Target, egg-white cystatin: ACGLPAPYLQKPNSTAPPGFPRVLDPHDPRVRTAARFGVYRYNNSSNDLFLFRESRITRALVQVVRGLKYMIHVEISRTVCDKRGHSNLDSCDFQKKKKLQQMLRCYFEVWTIPWLHQVHVPVSRC

Starting nanobody: QVQLVESGGGLAKPGGSLRLSCVATGTIGIILLMGWYRQAPGKDRELVAEILIDGSTYYADSVKGRFTISRDDAKNAVYLQMSDLKSEDTAVYYCNIALYDEDSPDYDPDHYWGQGTRVTVSS

A model of the two together, with the target as the first chain:
Amino acid sequence: ACGLPAPYLQKPNSTAPPGFPRVLDPHDPRVRTAARFGVYRYNNSSNDLFLFRESRITRALVQVVRGLKYMIHVEISRTVCDKRGHSNLDSCDFQKKKKLQQMLRCYFEVWTIPWLHQVHVPVSRC
Amino acid sequence: QVQLVESGGGLAKPGGSLRLSCVATGTIGIILLMGWYRQAPGKDRELVAEILIDGSTYYADSVKGRFTISRDDAKNAVYLQMSDLKSEDTAVYYCNIALYDEDSPDYDPDHYWGQGTRVTVSS
Repeated sequence: ACGLPAPYLQKPNSTAPPGFPRVLDPHDPRVRTAARFGVYRYNNSSNDLFLFRESRITRALVQVVRGLKYMIHVEISRTVCDKRGHSNLDSCDFQKKKKLQQMLRCYFEVWTIPWLHQVHVPVSRC
Repeated sequence: QVQLVESGGGLAKPGGSLRLSCVATGTIGIILLMGWYRQAPGKDRELVAEILIDGSTYYADSVKGRFTISRDDAKNAVYLQMSDLKSEDTAVYYCNIALYDEDSPDYDPDHYWGQGTRVTVSS
């Protein structure tokens, strides 16, 4: 089924039930780490010739479930790295030529179970 | 079977400090979330602070910069360091935890509550 309403429409407040989603700073390293897993999921399923990489995280929430679920709004942009290459995304510059540039506004849900070293991306919408 | 024991409440003067502690005992396992809520007379229970298993923390706006939450997973304990106390901080403070249960529904973990510890801030 379709996922939850967009997280920016669910504003946590001090009277919400325990475990209600909480806002995270988009610059938090844990948010970027989670967003990267969404990017891997996108690249794995994409038919594009180039890899995409997170370019701007705009909003993030975290919720306690059976683990932690991050709900992330992020812009991802096409890089110069060929999808078929063995590239570290951190070293992939964004496309500079206008005709090759593309930015996508994505929403990822990234579910982590840290003590089992498991990460799932049940929702990926771009 | 899970029991939460809070301690550290009491009387403080404005500007003073208190440290609340909550220890979980019983069949605990992995604690996903530990937190503090409070309820003042005539008001709804409200979140004060919480700390998740990944270390992320959340504070009510009214306590940001004055309160610090921390957890000690070896002791199954959560602490609330309360500084620069104000009369509006007067309330019963409740400890709350959420436990991992591989058999629970993905989005509805069970929460456990302590019986509360009273904090009074007055001249």

The site combined a proline-rich target loop around P18, a hydrophobic stretch formed by V62, V64, L68 and nearby W115, and the arginines R22, R30 and R66. Residues are numbered sequentially along each chain, not by an antibody scheme. Every structure and every effect on binding described here was a computational prediction, not a measurement.

Round 1 made I30L in CDR1 and P109V in CDR3, where I30 had rested on target W115 and P109 on target V64 and V65. The variant was predicted to bind neither better nor worse than the reference, meaning the best design so far. L30 still met W115, while V109 reached only V65. Both edits were set aside.

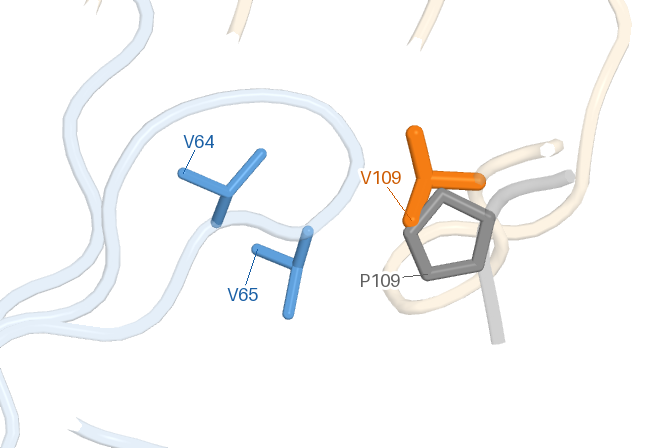
P109V beside target V64 and V65, with the old side chain gray, the new one orange and target residues blue. Only one of the repeated predictions is pictured each time, with dashes for its possible hydrogen bonds; the text follows the consensus of the predictions, so the two can differ.

Round 2 made H111W in CDR3, where the histidine lay against target P18. Predicted affinity stayed level, and the edit was not kept. The larger ring also covered target G19, and the backbone hydrogen bond to target R66 moved from binder D106 to Y107, with no net benefit.

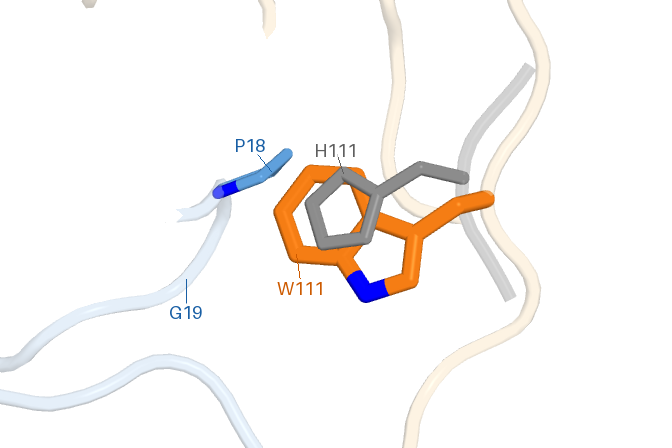
H111W beside target P18 and G19.

Round 3 paired Y58F in CDR2 with D106S in CDR3. Y58 had contacted target R22, L24 and V62, while D106 held target R66 through a salt bridge and a backbone hydrogen bond. Modelled binding improved greatly, and the variant became the reference. F58 kept the same partners, S106 only grazed R66, and binder Y107 took over the backbone bond. Shedding a hydroxyl may have suited the largely nonpolar patch, but this round could not separate the edits.

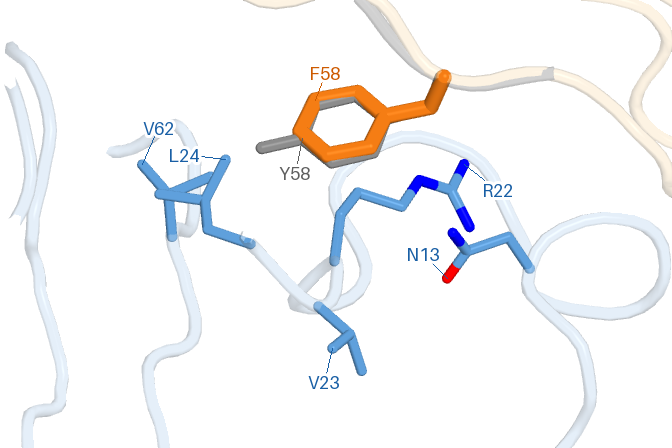
Y58F among target R22, L24 and V62.

Round 4 made S104K in CDR3, where the serine had a backbone hydrogen bond to target R66. Predicted engagement was essentially unchanged, so the reference stood. K104 found no stable partner and binder E102 lost its own bond to R66, suggesting that these bonds mattered little.

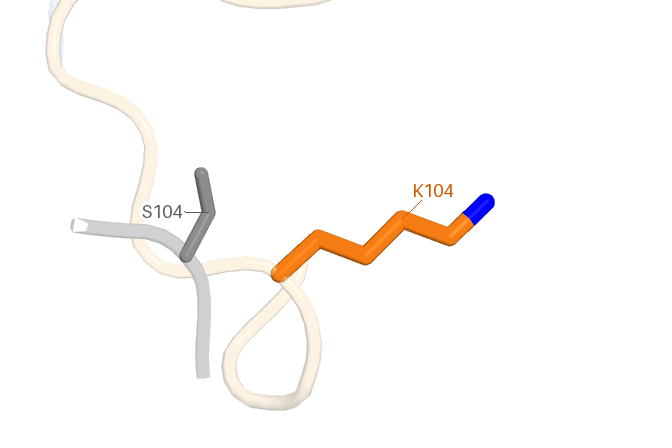
S104K, with no target residue near enough to be drawn.

Round 5 made S56A in CDR2, at a serine that only brushed target L24 and R30. Predicted affinity went up, and A56 was carried forward. The alanine settled against R30, probably because a methyl group suited the arginine's aliphatic stem better than a hydroxyl did.

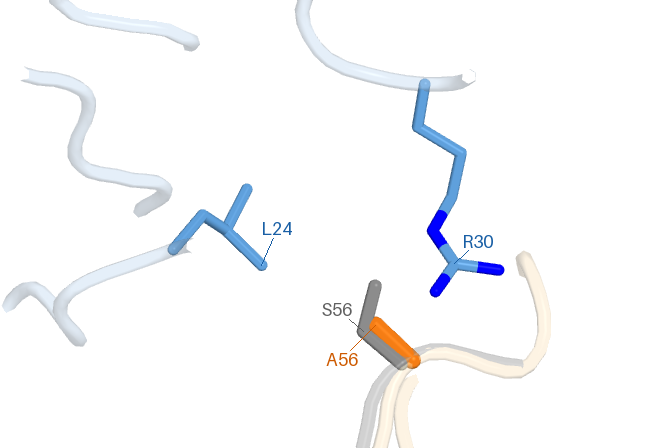
S56A beside target L24 and R30.

Round 6 combined D54M in CDR2 with S106A. D54 had touched target L68, formed a salt bridge with target R30 and hydrogen-bonded to target Y70; S106 scarcely met target R66. Computed binding was weaker, and neither edit was kept. M54 lay against target R30, V62 and L68 but lacked the salt bridge and the Y70 bond, a plausible cause of the loss. However, A106 also took the R66 backbone bond from binder Y107, and binder Y100 lost its hydrogen bond there.

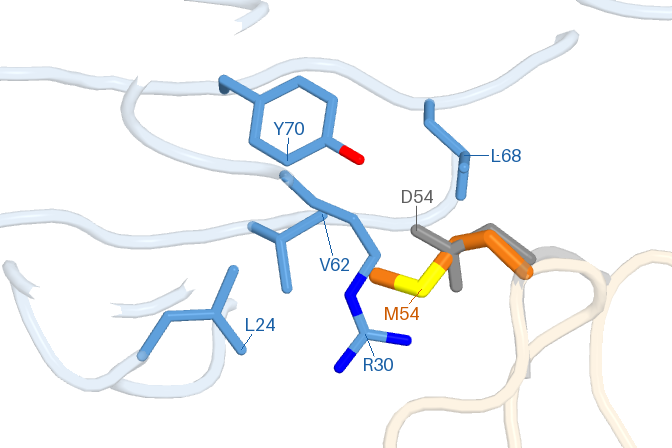
D54M among target R30, V62, L68 and Y70.

Round 7 made F58Y, restoring the hydroxyl to the ring that sat on target R22, L24 and V62. In the prediction, this looked like a far worse binder than the reference, so F58 stayed. The tyrosine kept R22 and L24 but lost V62. This isolated the preference for phenylalanine, which likely reflected the cost of burying a polar group without a partner.

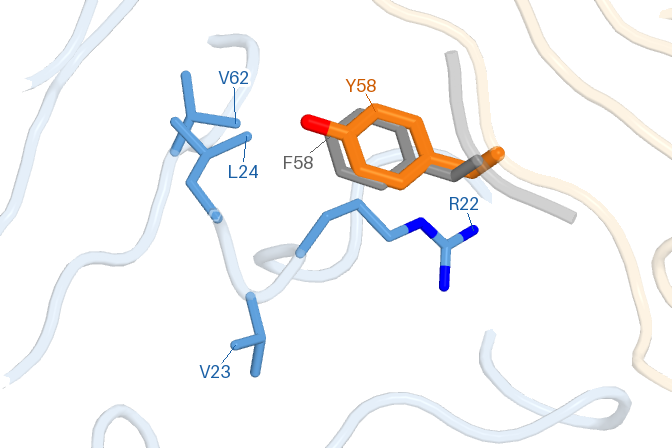
F58Y among target R22, V23, L24 and V62.

Round 8 joined D54Y with N96D in CDR3. D54 had engaged target R30, L68 and Y70, and N96 had leaned on target P18. The result was a large loss of predicted affinity, and both were dropped. Y54 reached target P114 and made a backbone bond to R30, but gave up the salt bridge, L68 and Y70. D96 drew away from P18. Either losing the acid at 54 or placing a charge beside the proline could have been responsible.

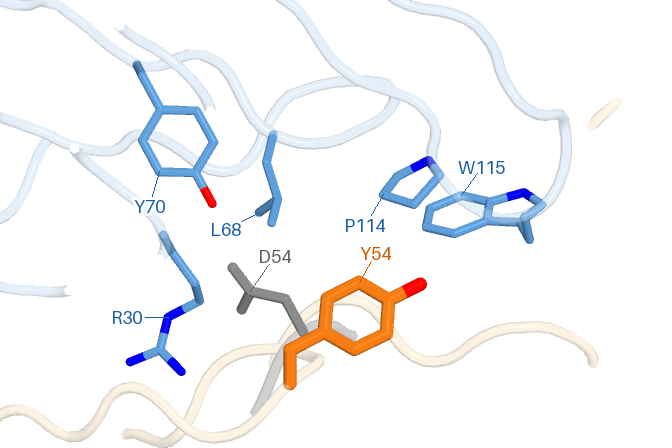
D54Y among target R30, L68, Y70 and P114.

Round 9 made G55K in CDR2 and Y100D in CDR3. G55 had skimmed target R30, while Y100 lay against target R66 and W115 and hydrogen-bonded to the arginine. Modelled binding worsened, leaving the reference in place. D100 kept both neighbours and formed a salt bridge with R66, and K55 hardly touched R30. The bridge may not have repaid the lost aromatic surface, or the lysine may have been repelled by R30.

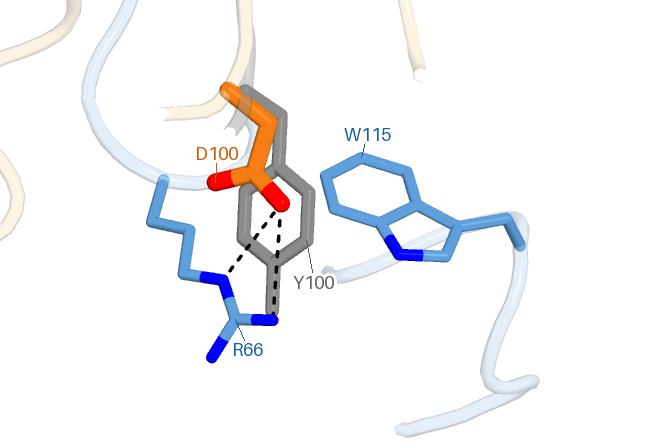
Y100D beside target R66 and W115, with the old binder laid onto the new pose.

Round 10 paired Y100D with L32D in CDR1. L32 had contacted target V64 and W115, and Y100 target R66 and W115. Predicted engagement waned sharply, and the pair was discarded. D32 stayed against the same hydrophobic residues, D100 again bridged to R66, and binder Y107 lost its backbone bond. The steeper fall than in round 9 suggested a penalty for burying a carboxylate at 32, though L32D was not tested alone.

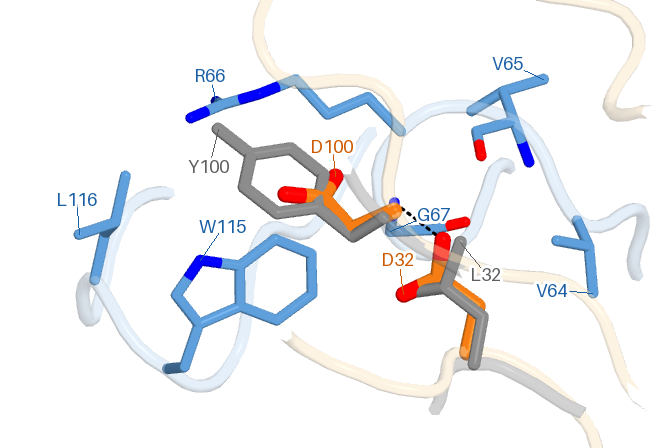
L32D and Y100D near target V64, R66 and W115.

Round 11 combined L33A in CDR1 with H111W. L33 had touched target V64, and H111 target P18. Predicted affinity rose, and both edits entered the reference. A33 still met V64, binder W111 spanned target P18, G19 and V64, and binder L32 gained target G67, while binder L52 left V64. Since H111W had been neutral in round 2, the smaller alanine may have made room for the indole, although L33A could also have helped by itself.

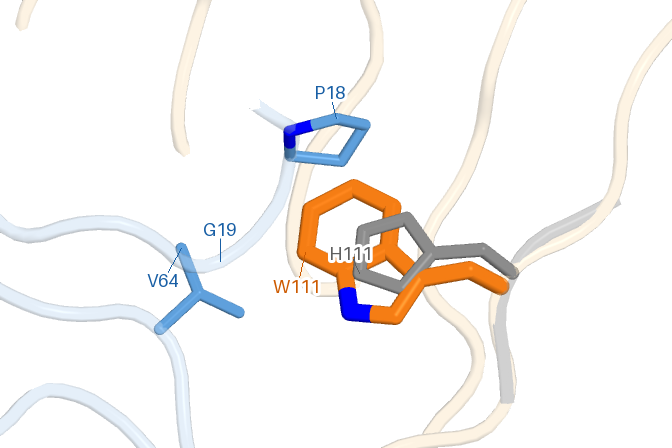
H111W beside target P18, G19 and V64.

Round 12 made L52K in CDR2 and D108E in CDR3. L52 had rested on target V62, and D108 sat at the fringe of target R66. Computed binding was far weaker, and neither was kept. The variant could not be placed reliably on the target, so no contacts explained the result. A lysine facing the hydrophobic strand seemed a likelier cause than the conservative acid swap.

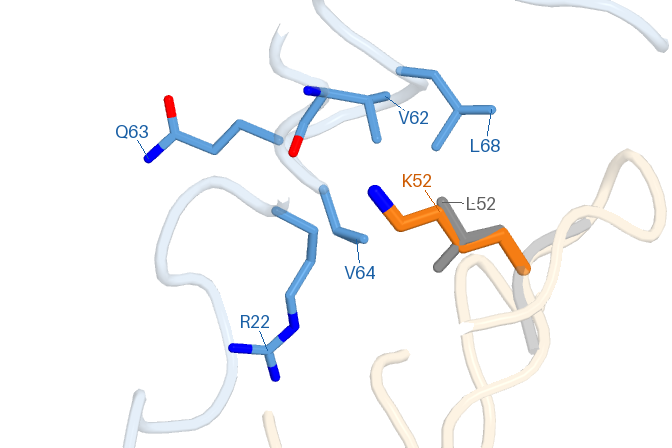
L52K near target V62, V64 and L68, with the variant laid onto the earlier design's pose.

Round 13 made D101E and E102P in CDR3, at residues that each had a backbone hydrogen bond to target R66. The variant was predicted to bind about as well as the reference, which was retained. Both bonds survived, consistent with contacts that depended little on the side chains.

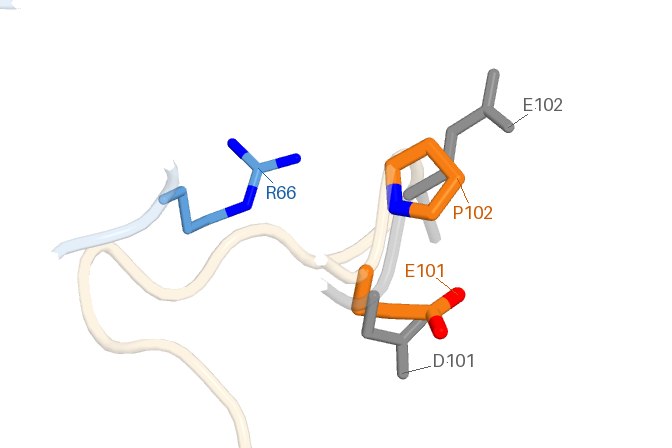
D101E and E102P beside target R66.

Round 14 paired S104N with Y107D. S104 by then only grazed target R66, while Y107 lay on target V65 and bonded to the R66 backbone. Predicted affinity was on a par with the reference, and the edits were left behind. N104 had no lasting contact, D107 largely withdrew, and binder A33, D54 and N96 also lost interactions. The contacts did not explain why this cost so little.

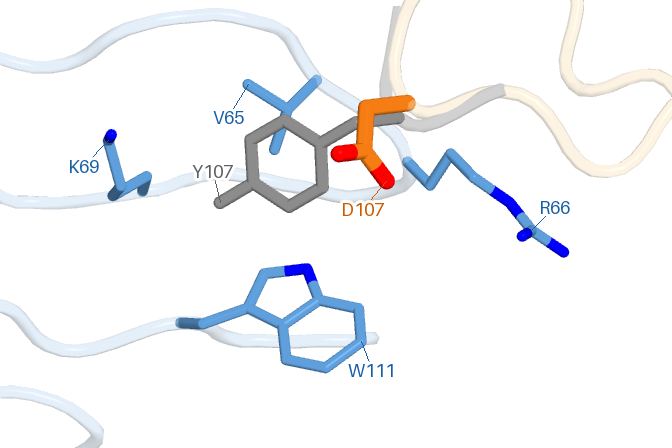
Y107D near target V65, R66, K69 and W111.

Round 15 made E50Q and F58N in CDR2. E50 had formed a salt bridge with target R22, and F58 covered target R22, L24 and V62. Modelled binding worsened, and the reference stood. Q50 barely reached R22, and N58 traded the ring's packing for a hydrogen bond to the backbone of target V23. The lost charge pair, the lost ring or both probably accounted for the decline.

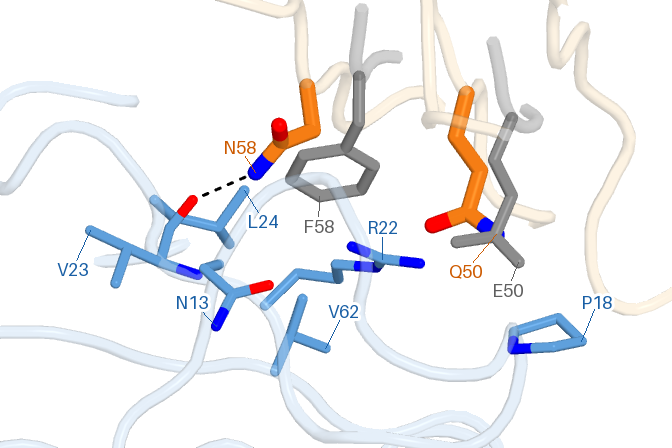
F58N and E50Q among target P18, R22, V23, L24 and V62.

Round 16 combined S104N with P109A. S104 was marginal to target R66, and P109 sat on target V64 and V65. Predicted engagement persisted much as before, and neither edit was adopted. N104 made a backbone bond to R66 while A109 kept only glancing contacts, so the proline's packing appeared dispensable.

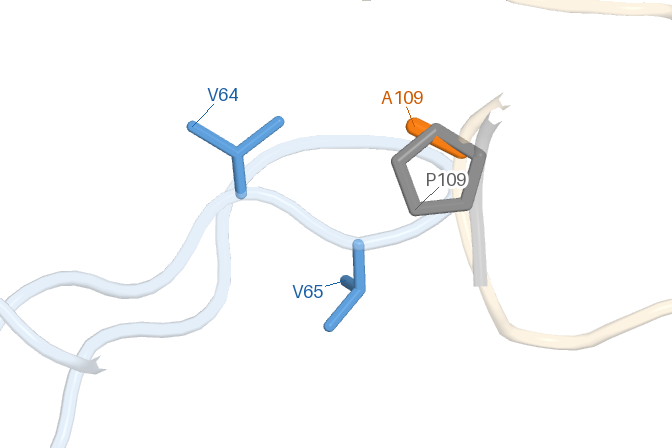
P109A beside target V64 and V65.

Round 17 made L32M and Y107L. L32 had contacted target V64, G67 and W115, and Y107 target V65 and the R66 backbone. Predicted affinity held steady, and the reference was unchanged. M32 added V65 and R66 to the leucine's partners, while L107 kept the backbone bond but left V65. Position 32 apparently accepted another flexible hydrophobic side chain.

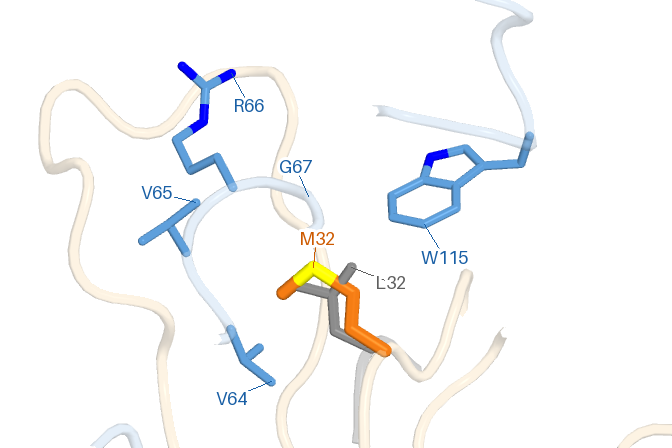
L32M among target V64, V65, R66, G67 and W115.

The best design was the one from round 11, carrying L33A, S56A, Y58F, D106S and H111W. It was predicted to bind far better than the start, with a confidently modelled interface.

Final design: QVQLVESGGGLAKPGGSLRLSCVATGTIGIILAMGWYRQAPGKDRELVAEILIDGATFYADSVKGRFTISRDDAKNAVYLQMSDLKSEDTAVYYCNIALYDEDSPSYDPDWYWGQGTRVTVSS

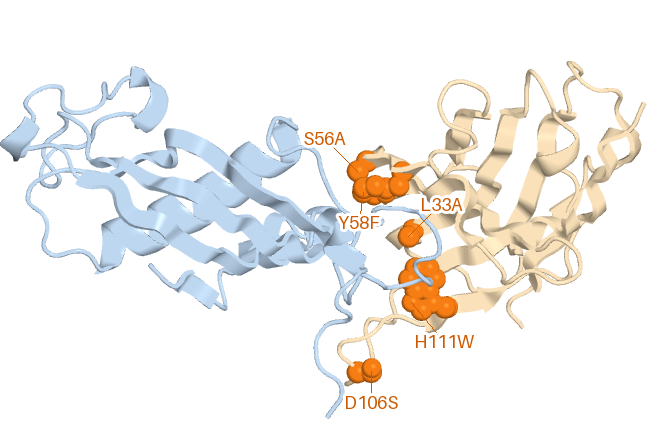
The whole final complex, with the target pale blue, the binder pale orange and side chains that differ from the start as orange spheres.

Overall, the predictions favored nonpolar side chains over the target's hydrophobic stretch, with acids placed to meet its arginines. The clearest preferences were phenylalanine over tyrosine at binder 58, against target R22, L24 and V62, and alanine over serine at binder 56, against target R30. Paired edits gave less direct support for leucine or methionine at binder 32, leucine at 52, tyrosine at 100, and a small residue at 33 alongside tryptophan at 111. They likewise favored keeping binder E50 opposite target R22, and binder D54 opposite target R30 and Y70.

The CDR3 stretch from 101 to 109 held target R66 mainly through backbone bonds and tolerated varied side chains at 101, 102, 104, 107 and 109. The predictions argued against charge at binder 32 or 52, a polar group at 58 and bulky replacements for D54, and gave no support to trading the Y100 ring for a salt bridge.